Redesigning a minibinder for a bacterial Panacea domain-containing protein

The target was a Panacea domain-containing protein from bacteria.

Target sequence: MTSIFDVAAYVLDKLGVMTTMKLEKLCYYSQAWSLVWDERRLFPERFEAWANGPVCPDLYHAHKGMFKITRGDIHGDPSNIDEDGTSTIRCPKR

Starting minibinder: DRLSPASLRILDRLLRAMAESGEYFSDEEVAALFEEKVAYLMEHRGLSRERAERVMLERLVAARRVVAAAFSPEELDALYRRAGRDPAEWRRQ

Backbone model:
């Protein structure tokens, strides 16, 4: 089953280093749109409304105290996601 | 189990938008995504436009509860008006 760490790894593989806040936002919006498009969660971890915005506590724990994060700072397997993405790239009706 | 090809394509579009601007989708991008899925539902699920729009609006509202108030009130208001519906419908929830 896909976890938020698999999504985060995918994001970091694609974009490289970023602020931890940007990573949280990318995972947050990815989950929201998956629910709209497929009526499915990308990952089971939940977001909470914190004073400075929505945060996933599990992901936060992995980057707590950091301003920037890179792929090597977290665990996750982007291949849990990427295989399906490659199949959409081959669609001629893009 | 895994993401559908369409959902992964949306994830990739989000990554591109935030990498380039550092901001979430523009209002125009959100409307385009909305219209794209409406067209999909009409073509592949046999829904009328009105019903496809209703489905999408209901999914957006439901997603707010699951993902810490995702989709701004202004975003939802605009999409409701675009579909010919009164934003008060979602604001009562």
């Amino acid at each position: 089953m896909t976890s938020i760490f698999d999504v985060a790894a995918y994001v970091l593989d694609k974009l490289g280093v970023m602020t931890t806040m940007k990573l949280e936002k990318l995972c947050y919006y990815s989950q929201a749109w998956s629910l709209v498009w497929d009526e499915r969660r990308l990952f089971p971890e939940r977001f909470e409304a914190w004073a400075n915005g929505p945060v996933c506590p599990d992901l936060y724990h992995a980057h707590k105290g950091m301003f920037k994060i890179t792929r090597g700072d977290i665990h996750g397997d982007p291949s849990n996601i990427d295989e399906d993405g490659t199949s959409t790239i081959r669609c001629p009706k893009r | 189990d895994r993401l559908s090809p369409a959902s992964l394509r949306i994830l990739d579009r989000l990554l591109r938008a935030m990498a380039e601007s550092g901001e979430y989708f523009s209002d125009e991008e959100v409307a385009a995504l909305f219209e794209e899925k409406v067209a999909y539902l009409m073509e592949h699920r046999g829904l009328s436009r009105e019903r496809a729009e209703r489905v999408m609006l209901e999914r957006l509202v439901a997603a707010r509860r699951v993902v810490a108030a995702a989709f701004s009130p202004e975003e939802l208001d605009a999409l409701y008006r675009r579909a010919g519906r009164d934003p008060a419908e979602w604001r009562r929830q």

All structures and shifts in binding described here were predicted by computation, and none was checked by experiment.

Trial 1 made two changes to the binder, R2Q/R59F. R2, in the N-terminal loop, lay against target E83. R59, in helix 3, formed a salt bridge with target E39 and hydrogen bonds to the backbone of target V36 and W37. The pair was predicted to be very harmful. No reliable bound arrangement emerged, possibly because phenylalanine cannot replace those polar links, though the two changes could not be judged separately.

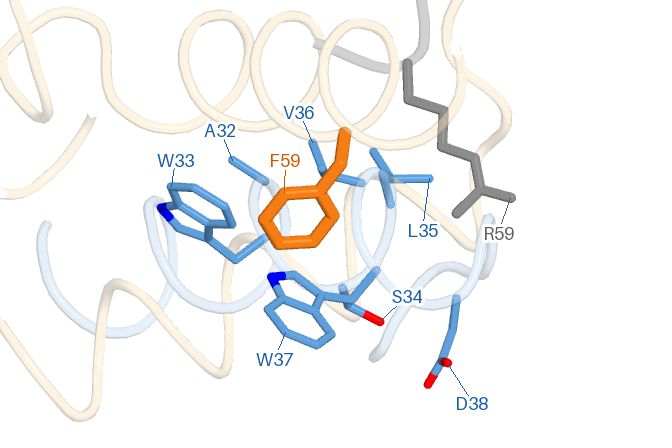
R59F laid onto the earlier pose, with the old side chain in gray, the new one in orange and target residues A32 through D38 in blue. These views use one predicted model apiece and draw its polar contacts as dashes; the discussion ignores those that don't recur across predictions.

Trial 2 tried G22V/R59V, altering a loop glycine that only grazed target K22 along with the same arginine beside target E39. The calculation strongly disfavored it, and the binder could not be placed with confidence. Either the lost salt bridge or a less flexible loop might have been responsible.

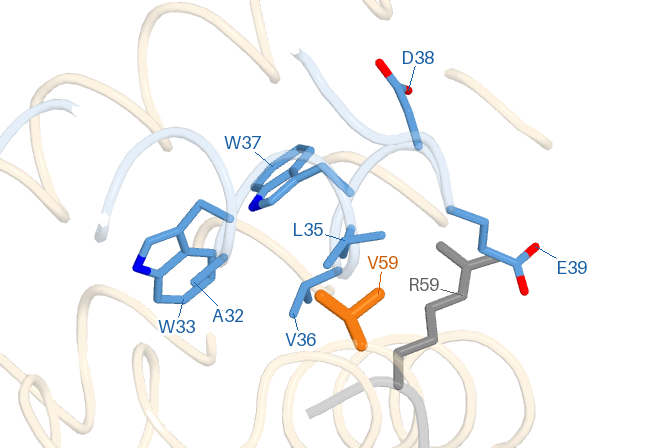
R59V superimposed on the earlier pose, near target V36, W37 and E39.

In trial 3, L60F replaced a helix 3 leucine that rested on target V36. This variant was predicted to bind more tightly and became the working design. The phenylalanine kept the contact with V36 and also reached target W33, suggesting that the larger ring covered this hydrophobic patch more fully. Binder Y24 also came to lie against W33.

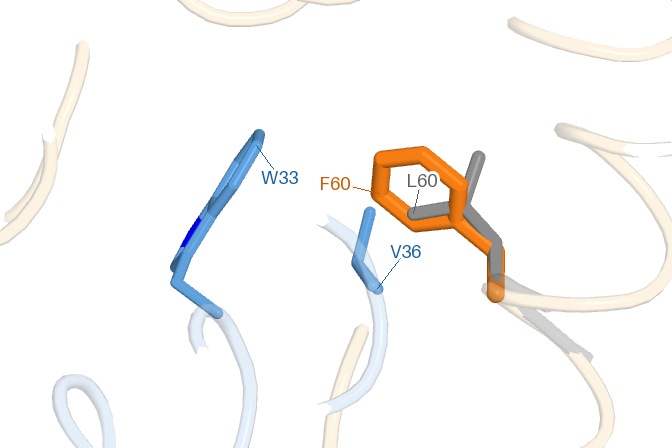
L60F with target W33 and V36.

Trial 4 introduced L33I in helix 2, where the leucine touched target W33 and W37. The result was a much poorer predicted binder. Isoleucine still met both tryptophans, but the binder shifted, and its D1 and R2 lost contacts with target M1, T2 and R40. The local packing did not explain so large an effect.

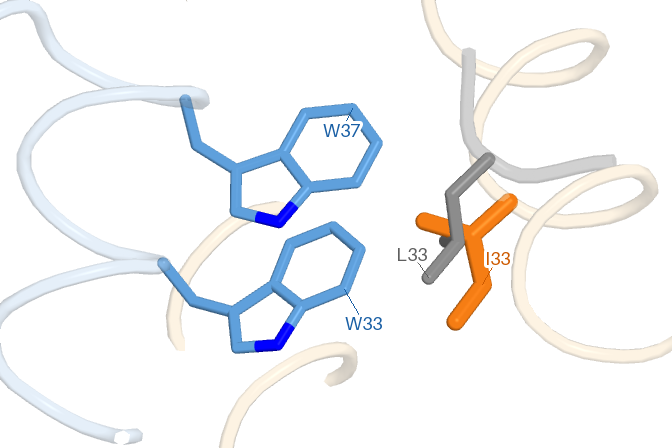
L33I beside target W33 and W37.

Trial 5 tested R59V alone. In the working design, the arginine paired with target E39 and both touched target V36 and hydrogen-bonded to its backbone. The change was predicted to diminish binding sharply, leaving no trustworthy model of the complex. This design seemed to depend on a positive partner for E39, a role valine cannot fill.

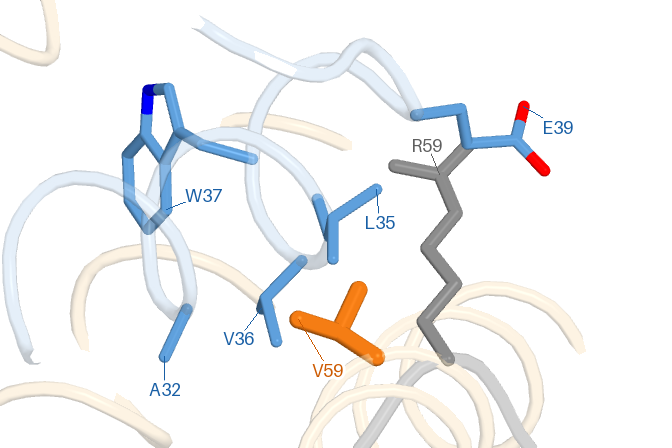
R59V laid onto the earlier pose, with target L35, V36, W37 and E39.

Trial 6 put a longer, flexible side chain in place of that same arginine beside target V36 and E39, with R59M. It was predicted to bind far more weakly, and its placement was uncertain. Methionine offers much of arginine's reach without the charge, so length alone was apparently not enough.

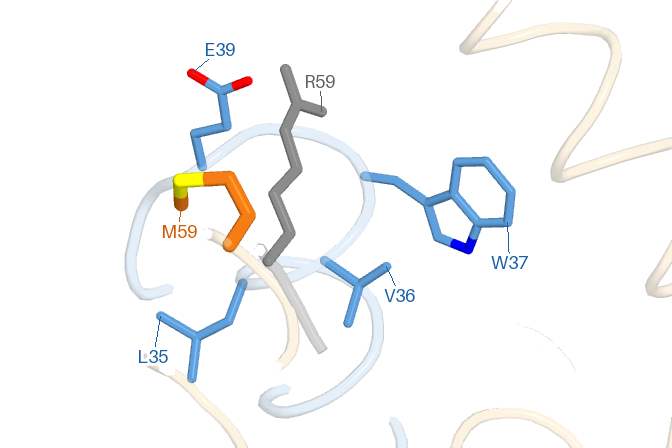
R59M near target L35, V36, W37 and E39.

Trial 7 combined two loop changes, R2A/F71R. R2 now hydrogen-bonded with target R40 and D82, while F71 sat on target A32, W33 and V36. The combination was strongly disfavored by the calculation, which found no convincing way to seat the binder. Putting a charge on a hydrophobic patch was a plausible cause, but trimming R2 may also have mattered.

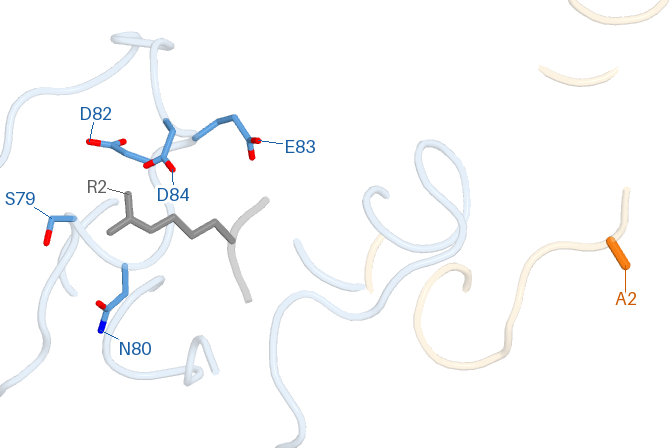
R2A superimposed on the earlier pose, near target N80, D82 and E83.

In trial 8, D12K reversed the charge of a helix 1 aspartate that hydrogen-bonded to target Y10. This was predicted to be very harmful, and no dependable complex was obtained. Aspartate can accept a hydrogen bond from a tyrosine hydroxyl, whereas a charged lysine side chain cannot, which may account for the loss.

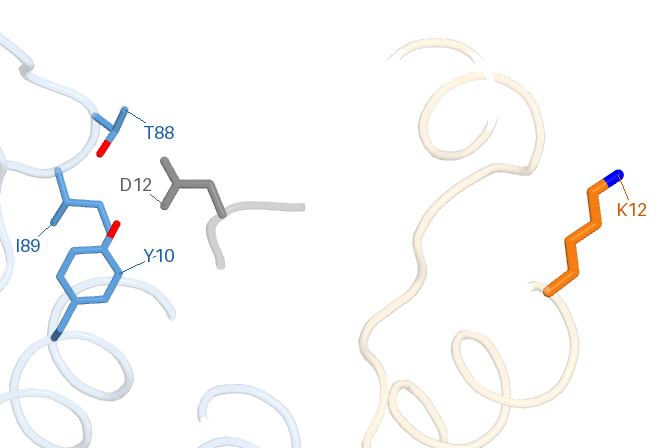
D12K laid onto the earlier pose, with target Y10, T88 and I89.

Trial 9 made V66L/F71N. V66, in helix 3, touched target L35, and F71 covered target A32, W33 and V36. The variant was a far poorer predicted binder, with no well-defined position on the target. Both trials that made F71 polar had fared badly, hinting that this patch needs a hydrophobic partner, although each included a second change.

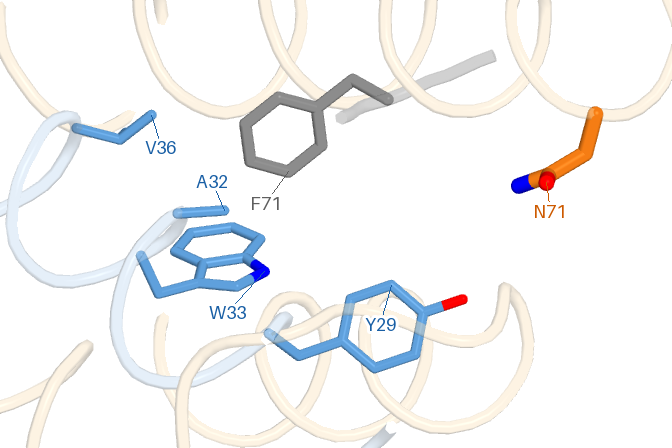
F71N superimposed on the earlier pose, among target Y29, A32, W33 and V36.

Trial 10 tried L33I/V55R. Binder L33 lay against target W33 and W37, while V55, in helix 3, had no consistent contact with the target. Together the changes were predicted to boost binding, and both joined L60F in the working design. I33 kept the tryptophan contacts, R55 formed a salt bridge with target E39, and binder D1 gained a salt bridge with target R40 and a backbone hydrogen bond with target L42. Since L33I alone had been strongly disfavored, V55R was the likely source of the gain, perhaps through its new charge pair.

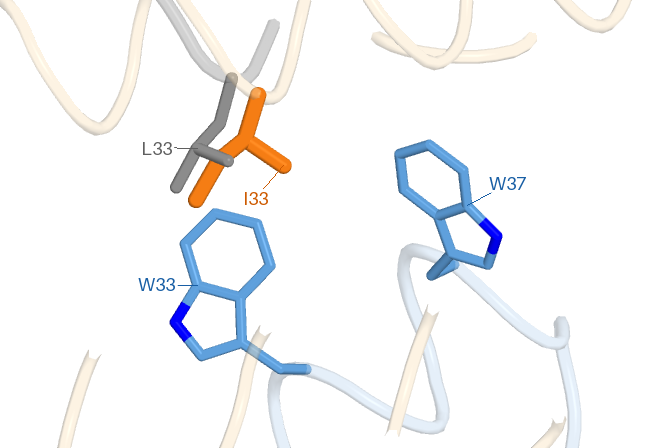
L33I shown with target W33 and W37.

Trial 11 used D12A to shorten the helix 1 aspartate that hydrogen-bonded to target Y10. The variant was predicted to bind much more weakly. Alanine made no lasting contact, and binder D1 lost its links to target R40 and L42. Taken with D12K, this suggested that losing the aspartate was costly even when no positive charge took its place.

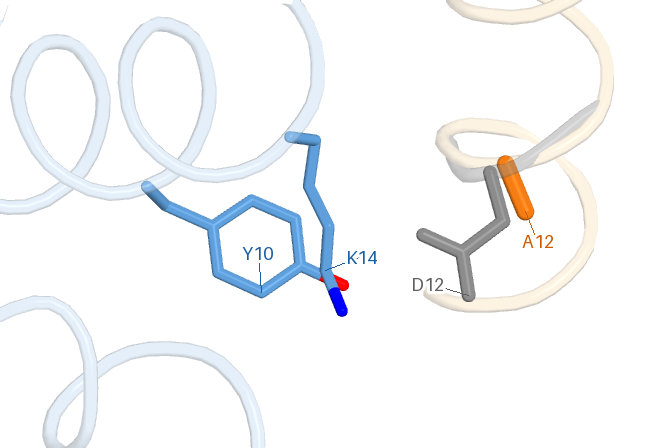
D12A beside target Y10 and K14.

Trial 12 made L3W in the N-terminal loop. The leucine nestled against target L42, I81 and D82, and its backbone hydrogen-bonded with that of target I81 and E83. The calculation heavily disfavored the change. Tryptophan retained only the packing against I81, and binder D1 lost contacts with target T2, R40 and L42. The ring was probably too bulky to let the loop lie in place.

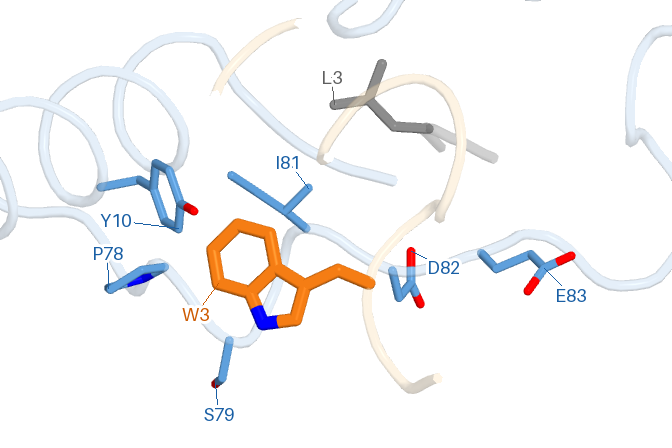
L3W near target Y10, I81, D82 and E83, with the old binder laid onto the new pose.

Trial 13 tested L11F/I33L. L11, in helix 1, touched target Y10, and I33 touched target W33 and W37. This pair was predicted to be harmful. F11 reached target V7, V11 and S30 as well as Y10, and the restored leucine kept both tryptophans, but binder L3, A6 and L8 lost contacts with target D82, W37 and I81, respectively. The larger ring may have nudged helix 1, though the reversal at position 33 could also have contributed.

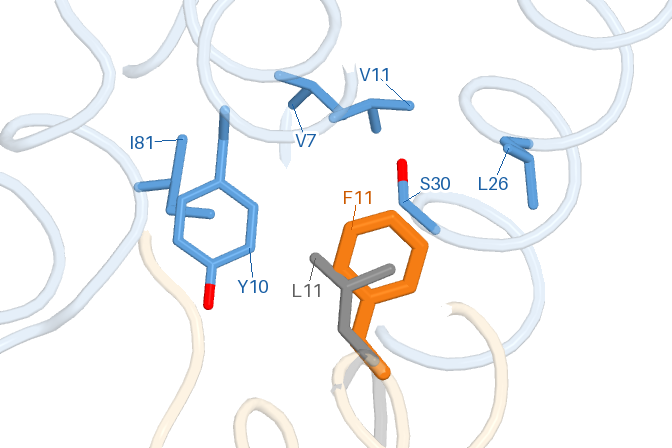
L11F among target V7, Y10, V11 and S30.

Trial 14 applied R59V to the working design, which now carried R55. Here R59 leaned on target V36 and E39 and hydrogen-bonded to the backbone of target L35. The change was predicted to be helpful and was carried forward. Valine preserved the packing against V36 and E39, while binder L3 and L11 gained contacts with target S34 and S30, and binder K37 bonded to the backbone of V36. The likely difference from trial 5 was that R55 had taken over the salt bridge with E39, freeing position 59 for a compact hydrophobic side chain.

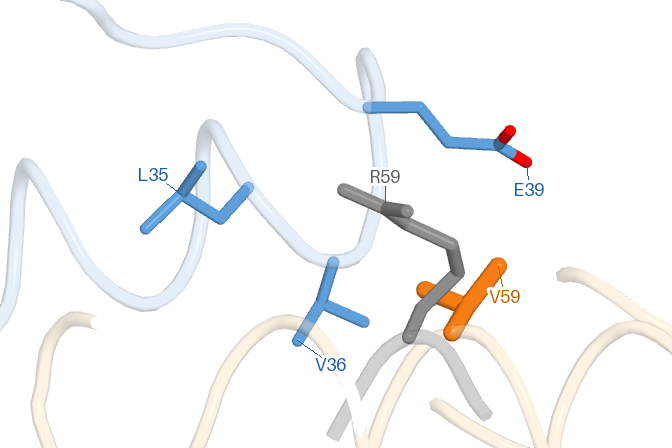
R59V with target L35, V36 and E39.

In trial 15, A70R replaced a loop alanine that sat against target Y28 and Y29. It was predicted to diminish binding greatly, and the binder could no longer be positioned reliably. A long, charged side chain may have been hard to accommodate so close to the two rings.

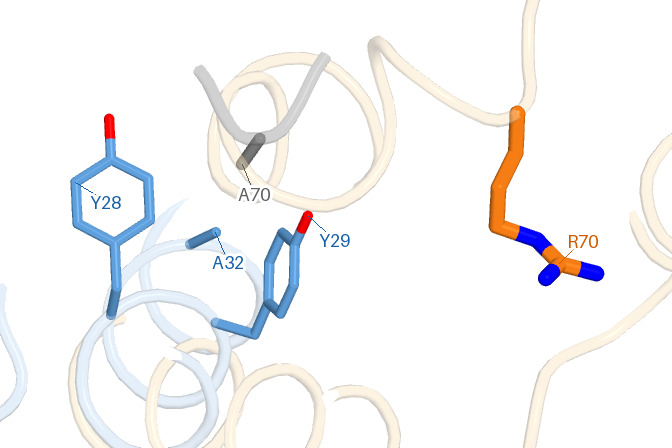
A70R laid onto the earlier pose, beside target Y28, Y29 and A32.

Trial 16 tried A70P at the same alanine next to target Y28 and Y29. This gave a poorer predicted binder, though the drop was smaller than with arginine. Proline kept both tyrosine contacts and added target A32, but its binder neighbor A69 no longer packed against target Y28 and P54. Proline's rigid backbone may have bent the loop unfavorably.

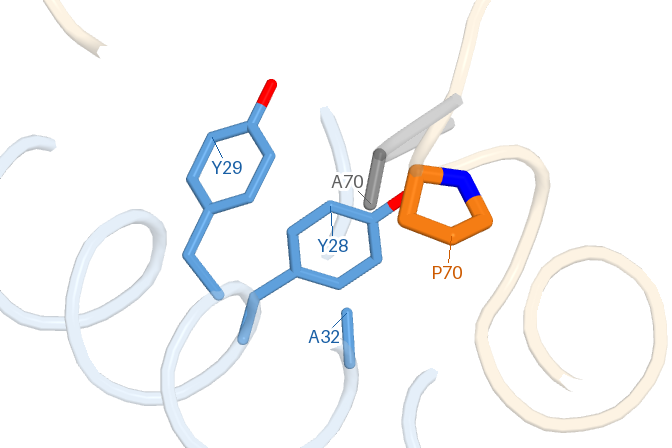
A70P with target Y28, Y29 and A32.

Trial 17 made L3K. By then this loop leucine touched target S34, L42, I81 and D82, and still formed backbone hydrogen bonds with target I81 and E83. The variant was predicted to bind far more weakly. Lysine merely brushed target R40 and E83, and binder D1 lost its hold on target T2 and R40. Burying a charge in the leucine's largely hydrophobic site was probably too costly.

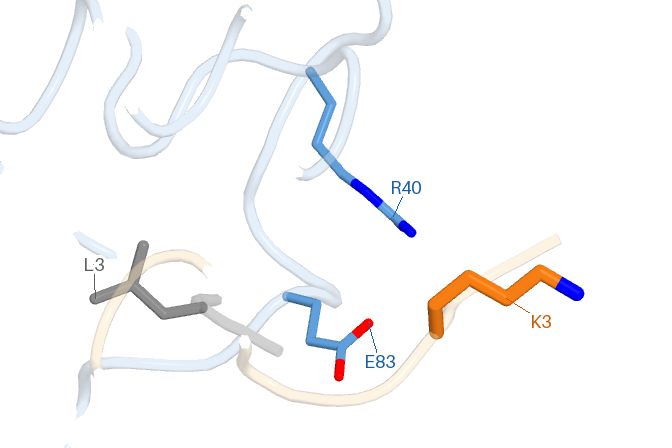
L3K near target R40 and E83, with the old binder laid onto the new pose.

The best design overall came from trial 14. It carried L33I/V55R/R59V/L60F and was a far better predicted binder than the starting design.

Final sequence: DRLSPASLRILDRLLRAMAESGEYFSDEEVAAIFEEKVAYLMEHRGLSRERAERRMLEVFVAARRVVAAAFSPEELDALYRRAGRDPAEWRRQ

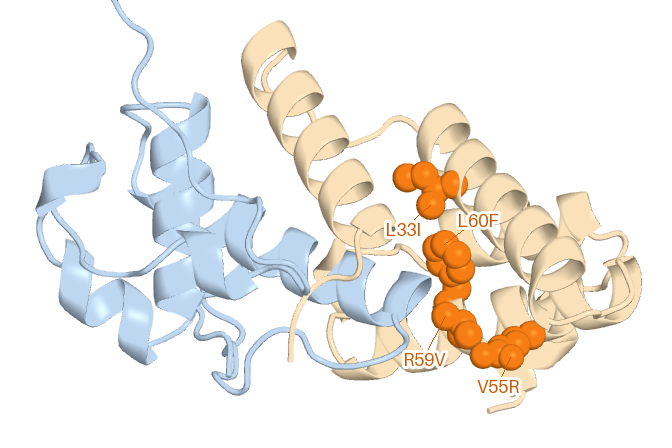
The whole final complex, with the target in pale blue, the binder in pale orange and the side chains that differ from the start as orange spheres.

Against this target, the predictions favored hydrophobic cover for the helix bearing A32, W33, V36 and W37. Binder I10, I33, F60 and F71 helped supply it, and phenylalanine was preferred to leucine at position 60. They also favored a positive partner for target E39. Once the binder had R55, introduced together with I33, valine was preferred at position 59, whereas every earlier variant lacking R59 had been strongly disfavored.

Elsewhere on the binder, the predictions favored a medium-sized hydrophobic leucine at position 3 against target L42 and I81, an aspartate at position 12 to hydrogen-bond with target Y10, and a small alanine at position 70 beside target Y28 and Y29. They argued against tryptophan or lysine at position 3, losing D12, and arginine or proline at position 70. Polar residues at position 71 and phenylalanine at position 11 also looked best avoided, though those were tried only alongside other changes.